User: What surface of the target, a HIT domain-containing protein from Bacillota, does this minibinder cover?

Target: MKNEVKLVNFNNISYLREGSNKQKKCYKILTKTNIFNILKDYMPILVGTIPLNIDIESSDLDIVCQVDDFEIFENTLFDNFSKYKYFRIEHKEKNITVCNFIVESMEIEIYASNEQSHKTNGYRHMIIEYKLLNLYGEKFRESIIELKKEGIKTEPAFAKLLNLNGNPYEELLKCEGYLLDKTY

Starting binder: GEEVERRLRELVERVRTDPDADEAEVLRELAELFGLDAPAGPASHVPAFHEAVRAIRENAGLSPEERERLVEALQDLMFEFQMRALRERAAQ

This is the structural model for those sequences.
Amino acid sequence: MKNEVKLVNFNNISYLREGSNKQKKCYKILTKTNIFNILKDYMPILVGTIPLNIDIESSDLDIVCQVDDFEIFENTLFDNFSKYKYFRIEHKEKNITVCNFIVESMEIEIYASNEQSHKTNGYRHMIIEYKLLNLYGEKFRESIIELKKEGIKTEPAFAKLLNLNGNPYEELLKCEGYLLDKTY
Amino acid sequence: GEEVERRLRELVERVRTDPDADEAEVLRELAELFGLDAPAGPASHVPAFHEAVRAIRENAGLSPEERERLVEALQDLMFEFQMRALRERAAQ
Repeated sequence: MKNEVKLVNFNNISYLREGSNKQKKCYKILTKTNIFNILKDYMPILVGTIPLNIDIESSDLDIVCQVDDFEIFENTLFDNFSKYKYFRIEHKEKNITVCNFIVESMEIEIYASNEQSHKTNGYRHMIIEYKLLNLYGEKFRESIIELKKEGIKTEPAFAKLLNLNGNPYEELLKCEGYLLDKTY
Repeated sequence: GEEVERRLRELVERVRTDPDADEAEVLRELAELFGLDAPAGPASHVPAFHEAVRAIRENAGLSPEERERLVEALQDLMFEFQMRALRERAAQ
């Protein structure tokens, strides 16, 4: 199986089944909690480092959602997930809900806003980072992981290796236009 | 195929072994190998590298193995650039 023909579809979590040991463990947790089915109407997308295989020991499962009615959404979260350890919901500002809980030592964070999930900075950063990892190869991936183990956050680590100056989170978004995949 | 790979490996060795190697010159030579426009400076290597990889992957005259070897050589080249950047930042 060749890398160029095996592109990940981040619109669902099925790719985790065929991935690293950590990704397989995460697939089991996400299936057991039934999160993606429970939240199916809120455009749930798993984002962050675990989908990219650049996670470290402390990495979380991060899920972004699109929500119009936050009261109904927060009731859904409470009804389905309040049984888990350290469950909490924070309503930040008018249009942001953050929900956290722990399953089998894995922290799960659900971040909901009125933005479409694929337009969030979290999703866009993940797609940019995915394409950069594919472009630069395994040694680049290993260097990102080493920087993260030293305590550097993901986007700053990418910016450091690419020698980008300024705000890493903004500078990485500028790569989006260069990384269009026209052949797949 | 083999000539381009040899020239890429020469660029990798140059950046790896010569601390005074001019990265802008290396990027111009890279662009020449793939018939691309010359890059506009150090901060521009991501687009140039992306275009070089795309040129390799879209070249129907290359076998899958040839494409993989060329992409690996490009990745080794960029790894040397990245390690140089890290050393320079650590010295600051």

Expert: It covers a largely helical patch of leucines and aromatics, including target L135, Y136, F140, L161, L162 and Y178, flanked by K139, K160 and the N163–N165 loop. The binder meets it with helices 3 and 4. All structures here, and every gain, loss or tie, are computational estimates rather than measurements.

User: What happens with the binder replacements F49→N, V53→I, R67→W and R89→S?

Expert: Predicted affinity decreases sharply, and no reliable complex emerges. In the start, F49 rests on target Y136, V53 meets target L135, and R89 hydrogen-bonds to the target's N163–N165 loop; R67 has no consistent partner. Serine probably cannot reach that loop, but the replacements cannot be judged separately.

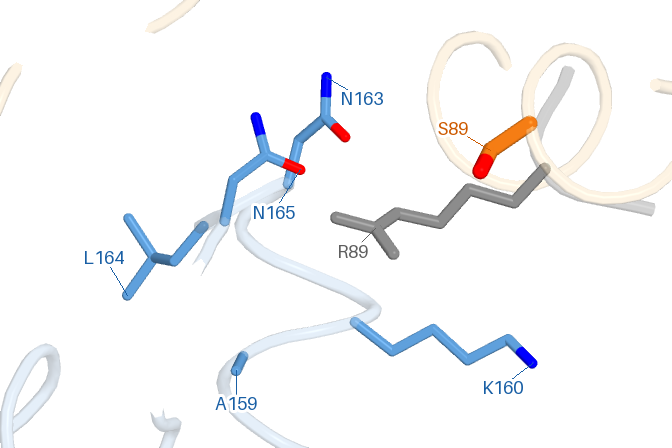
R89→S laid onto the starting pose near target K160 and N163–N165, with the old side chain gray, the new orange and target residues blue. Each close-up shows one of several predicted models, with close polar atoms joined by dashes; the text goes by what most predictions agree on, which may be fewer bonds.

User: And F49→V alone?

Expert: This is computed to be favorable, and the variant becomes the incumbent, the best design so far. Valine keeps the contact with target Y136 and adds target L135, while binder H45 gains a hydrogen bond to Y136. A smaller side chain may let helix 3 settle more snugly.

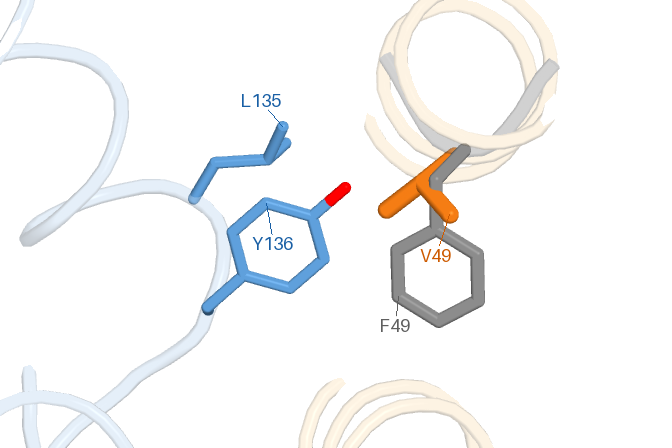
F49→V beside target L135 and Y136.

User: How about H45→Q, Q75→A, D76→R and R89→E?

Expert: By the model, this variant is far less likely to bind, and its placement is uncertain. Alanine cannot make Q75's hydrogen bond to the target L135 backbone. D76→R turns a salt bridge with target K139 into potential repulsion, and the contacts of binder H45 and R89 are also at risk. Any of these could contribute.

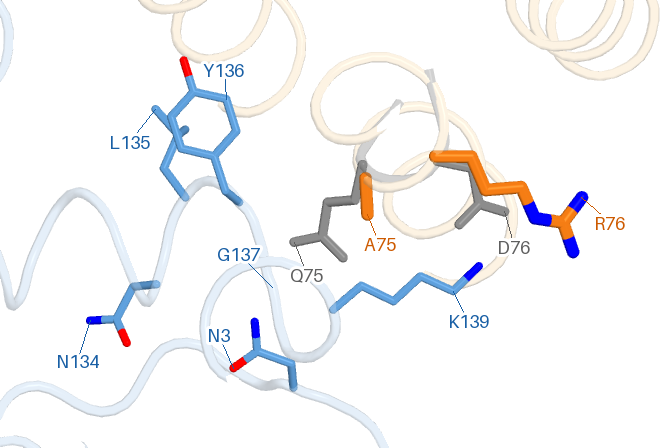
Q75→A and D76→R laid onto the incumbent's pose near target L135, Y136 and K139.

User: What about H45→R, P47→I, V49→T and Q75→R?

Expert: Predicted affinity increases, making this the incumbent. R75 hydrogen-bonds to the backbone of target N134 as well as L135. T49 keeps valine's contacts and adds a hydrogen bond to target Y136, while position 45 trades its Y136 bond for one to the target L161 backbone. I47, like proline, lies against target Y178. The added polar contacts may help, though no replacement is isolated.

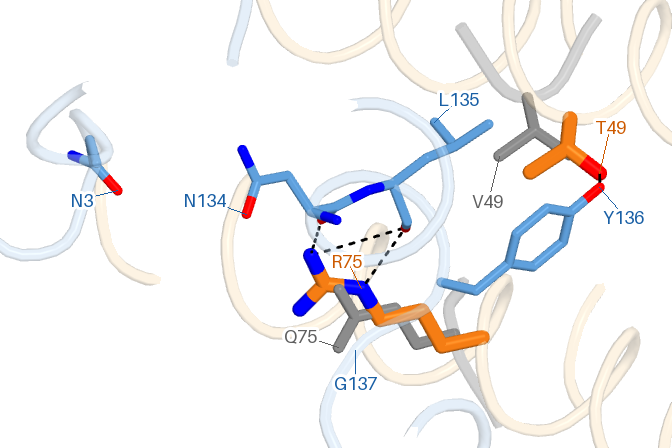
Q75→R and V49→T with target N134, L135, Y136 and G137.

User: What do P42→A, R54→I, P64→V and M78→F do?

Expert: Predicted affinity is about level, so the incumbent stays. F78 touches target Y136 as methionine does, and position 42 still only grazes target E171. I54 and V64 pick up target L180 and M1, peripheral contacts that bring no evident net gain.

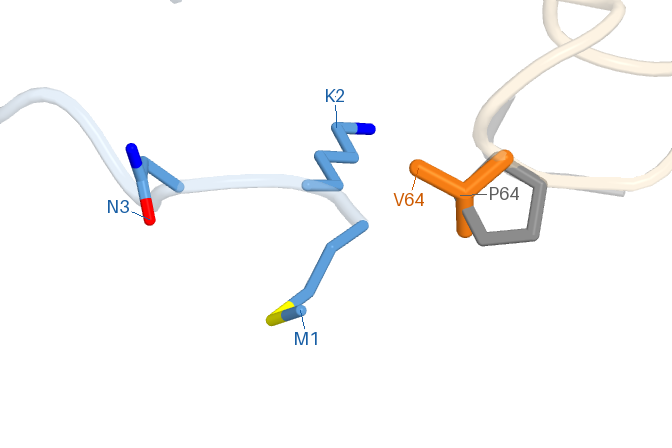
P64→V near target M1, K2 and N3.

User: And I47→V, P64→K, R75→E and Q82→N?

Expert: The combination is computed to be strongly unfavorable, with no dependable binding geometry. Glutamate cannot donate R75's hydrogen bonds to the target backbone. Shorter side chains at 47 and 82 might also loosen contact with target Y178 and with F140 and L161, respectively.

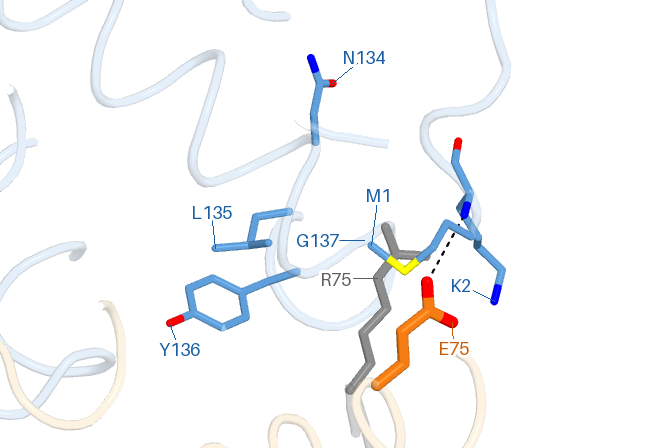
R75→E beside target N134, L135, Y136 and G137.

User: What does F79→D do by itself?

Expert: Predicted affinity decreases. Both residues touch target K139, but aspartate forms no salt bridge with it. The ring probably covers the lysine's hydrocarbon stem in a way a short, charged group cannot.

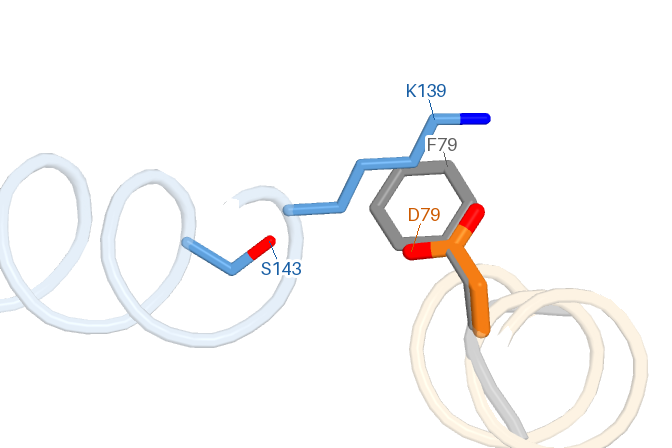
F79→D near target K139 and S143.

User: How do A43→V, V46→I, A55→R and R75→Q fare?

Expert: The model makes this variant more likely to bind, and it takes over as incumbent. V43 reaches target K174, and I46 keeps target L162 while exchanging L132 for C175. R55 has no regular target partner. The restored Q75 retains the bond to the target L135 backbone but not N134, and binder R45 and T49 lose their hydrogen bonds. Fuller nonpolar packing along helix 3 may outweigh those losses.

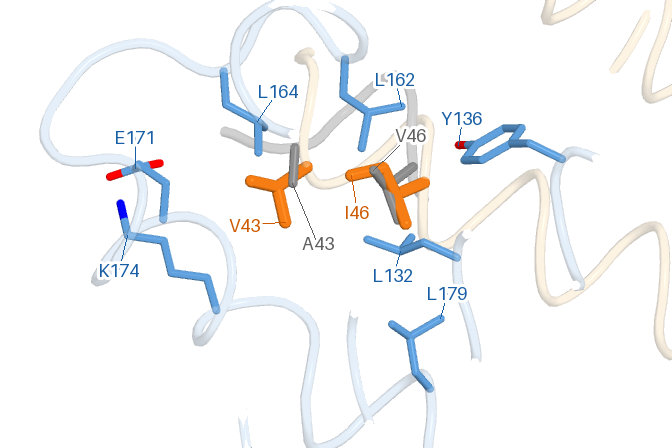
V46→I and A43→V among target L132, L162, E171 and K174.

User: What about R45→V, E51→D, R57→H and L86→I?

Expert: The computed effect is neutral, and the incumbent stands. I86 preserves leucine's contacts with target K160 and L161. Position 45 only brushes target Y136 either way, 51 stays out of contact, and 57 switches from target V5 to Y184.

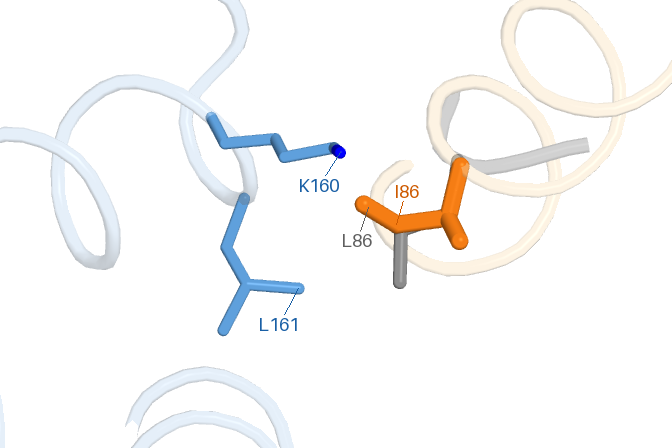
L86→I against target K160 and L161.

User: And I46→V, I47→D, R57→F and Q75→E?

Expert: Predicted affinity decreases steeply, leaving no trustworthy pose. Glutamate has glutamine's shape but lacks the amide donor for the target L135 backbone, and D47 would put a negative charge against target Y178. Both are plausible causes; valine at 46 is less suspect, since earlier incumbents carry it.

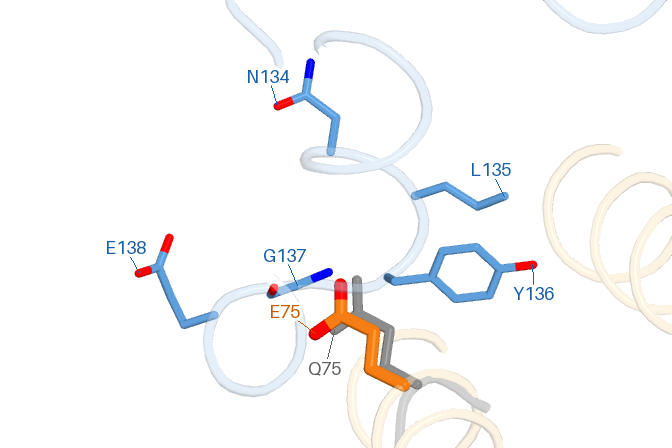
Q75→E laid onto the incumbent's pose near target N134 through E138.

User: What comes of V53→M, Q75→I, Q82→I and R89→V?

Expert: This is computed to be highly unfavorable, and the binder shifts. M53 leaves target L135, I75 has no stable partner, and I82 keeps target F140 but loses L161. V89 touches target L147 and K160 without arginine's hydrogen bonds to the loop. Nonpolar side chains seem a poor substitute for this set of contacts.

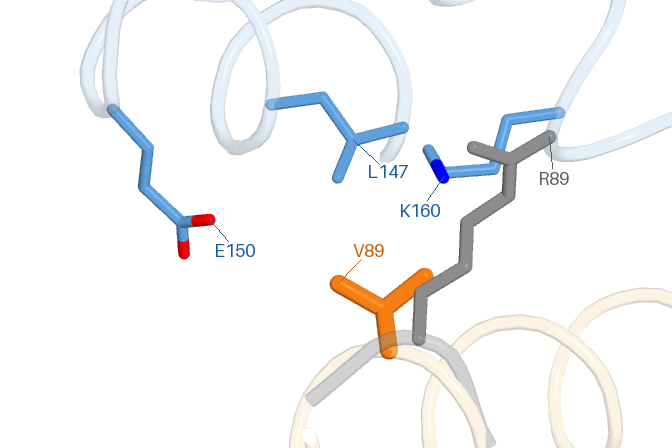
R89→V near target L147, E150 and K160, with the old binder laid onto the new pose.

User: What about Q75→W alone?

Expert: By the model, binding becomes much less likely. The pose moves: tryptophan touches target L135 and K182 and hydrogen-bonds to the T183 backbone instead of L135's. Binder T49 loses both target L135 and Y136. The bulky ring apparently cannot fit glutamine's place.

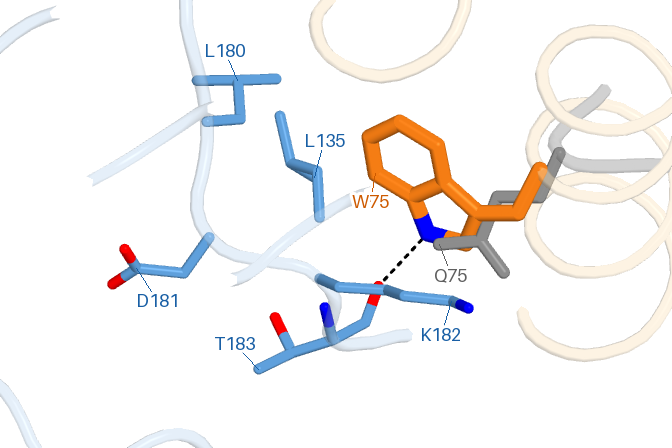
Q75→W near target L135, K182 and T183, with the old binder laid onto the new pose.

User: And P64→E?

Expert: Predicted affinity hardly changes, so the incumbent remains. Proline has no lasting target contact, whereas glutamate reaches target K2. Binder R89 loses its bond to target N165, with no evident net cost.

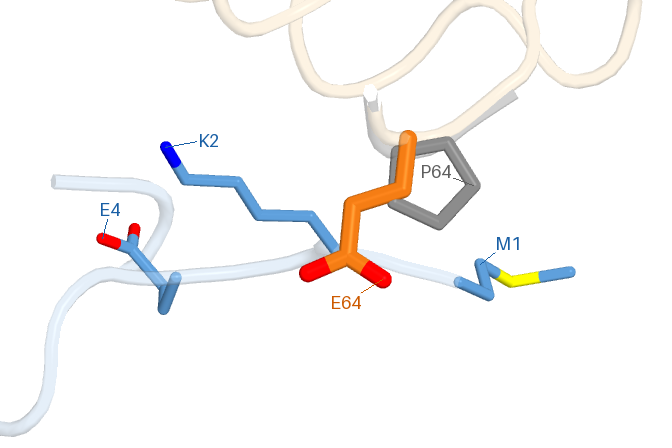
P64→E near target M1, K2 and E4.

User: How about R45→K, I47→R, E51→Q and Q82→M?

Expert: By the model, this variant is about as likely to bind as the incumbent, which stays. R47 still lies on target Y178, perhaps through its long hydrocarbon stem. M82 adds target Y136 to its F140 and L161 contacts, while positions 45 and 51 remain marginal or out of contact.

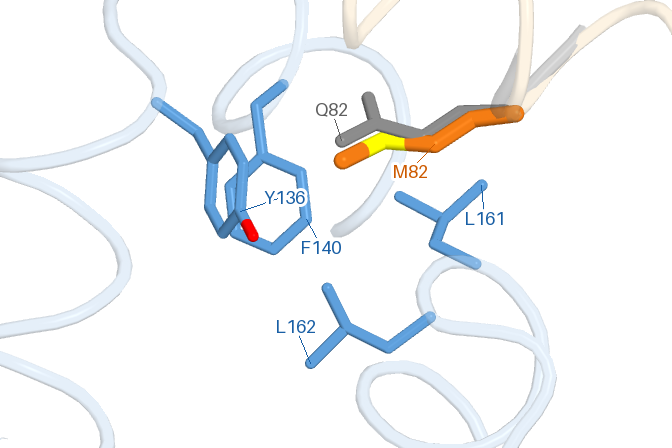
Q82→M among target Y136, F140, L161 and L162.

User: What does Q82→M do without the others?

Expert: It is computed to be neutral. Methionine again adds target Y136, but binder A85 loses target N163 and binder R89 its bond to N165. These changes may cancel.

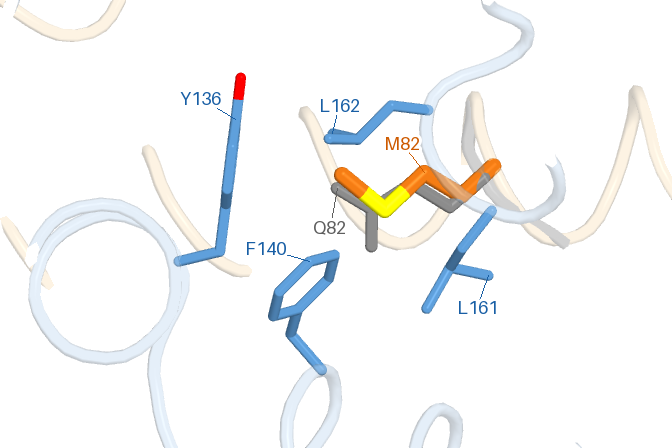
Q82→M alone, with target Y136, F140, L161 and L162.

User: And F79→Y?

Expert: Predicted affinity holds roughly steady, and the incumbent is kept. Tyrosine lies along target K139 just as phenylalanine does. Set beside the aspartate result, this suggests that the ring matters and the hydroxyl adds little.

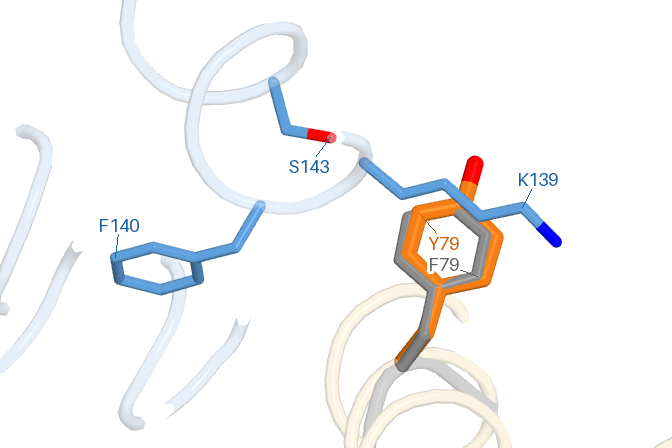
F79→Y near target K139, F140 and S143.

User: Which design comes out best overall?

Expert: The one carrying A43→V, H45→R, V46→I, P47→I, F49→T and A55→R relative to the start. Its predicted affinity is far higher, and its interface is modelled with confidence.

Final binder: GEEVERRLRELVERVRTDPDADEAEVLRELAELFGLDAPAGPVSRIIATHEAVRRIRENAGLSPEERERLVEALQDLMFEFQMRALRERAAQ

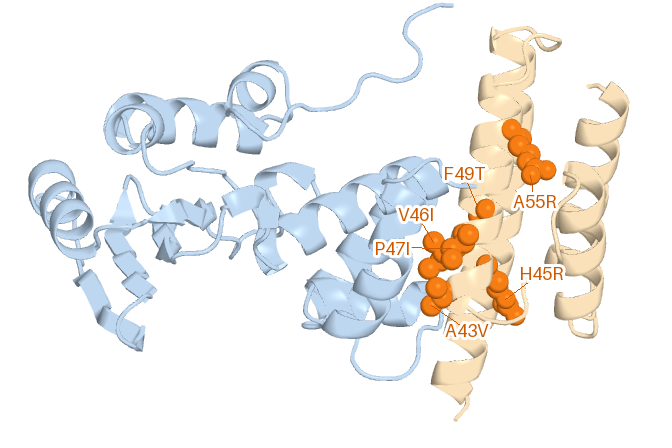
The whole final complex, with the target pale blue, the binder pale orange and side chains that differ from the start as orange spheres.

User: What does this target want from a binder?

Expert: On helix 3, the predictions favor a compact, branched residue at 49, valine or threonine, against target L135 and Y136. They also favor V43, I46 and I47 against target K174, L162 and Y178, respectively, though these arrive only in combinations. Binder H50 and V53 complete the cover over target L135, and H50 bonds to the target Y178 backbone.

On helix 4, they favor a flexible hydrogen-bond donor at 75, glutamine or arginine, for the target L135 backbone. Target K139 is met by an aromatic ring at 79 and a salt bridge from D76. Glutamine or methionine suits 82, against target F140 and L161, and leucine or isoleucine suits 86. R89 bonds to the target's N163–N165 loop; every variant replacing it fares much worse, although it is never changed alone.

The predictions argue most directly against tryptophan at 75 and aspartate at 79. Acidic or nonpolar residues at 75 and reversing D76's charge also look risky, on evidence from combinations. Extra peripheral contacts, such as those from position 64, bring no computed benefit.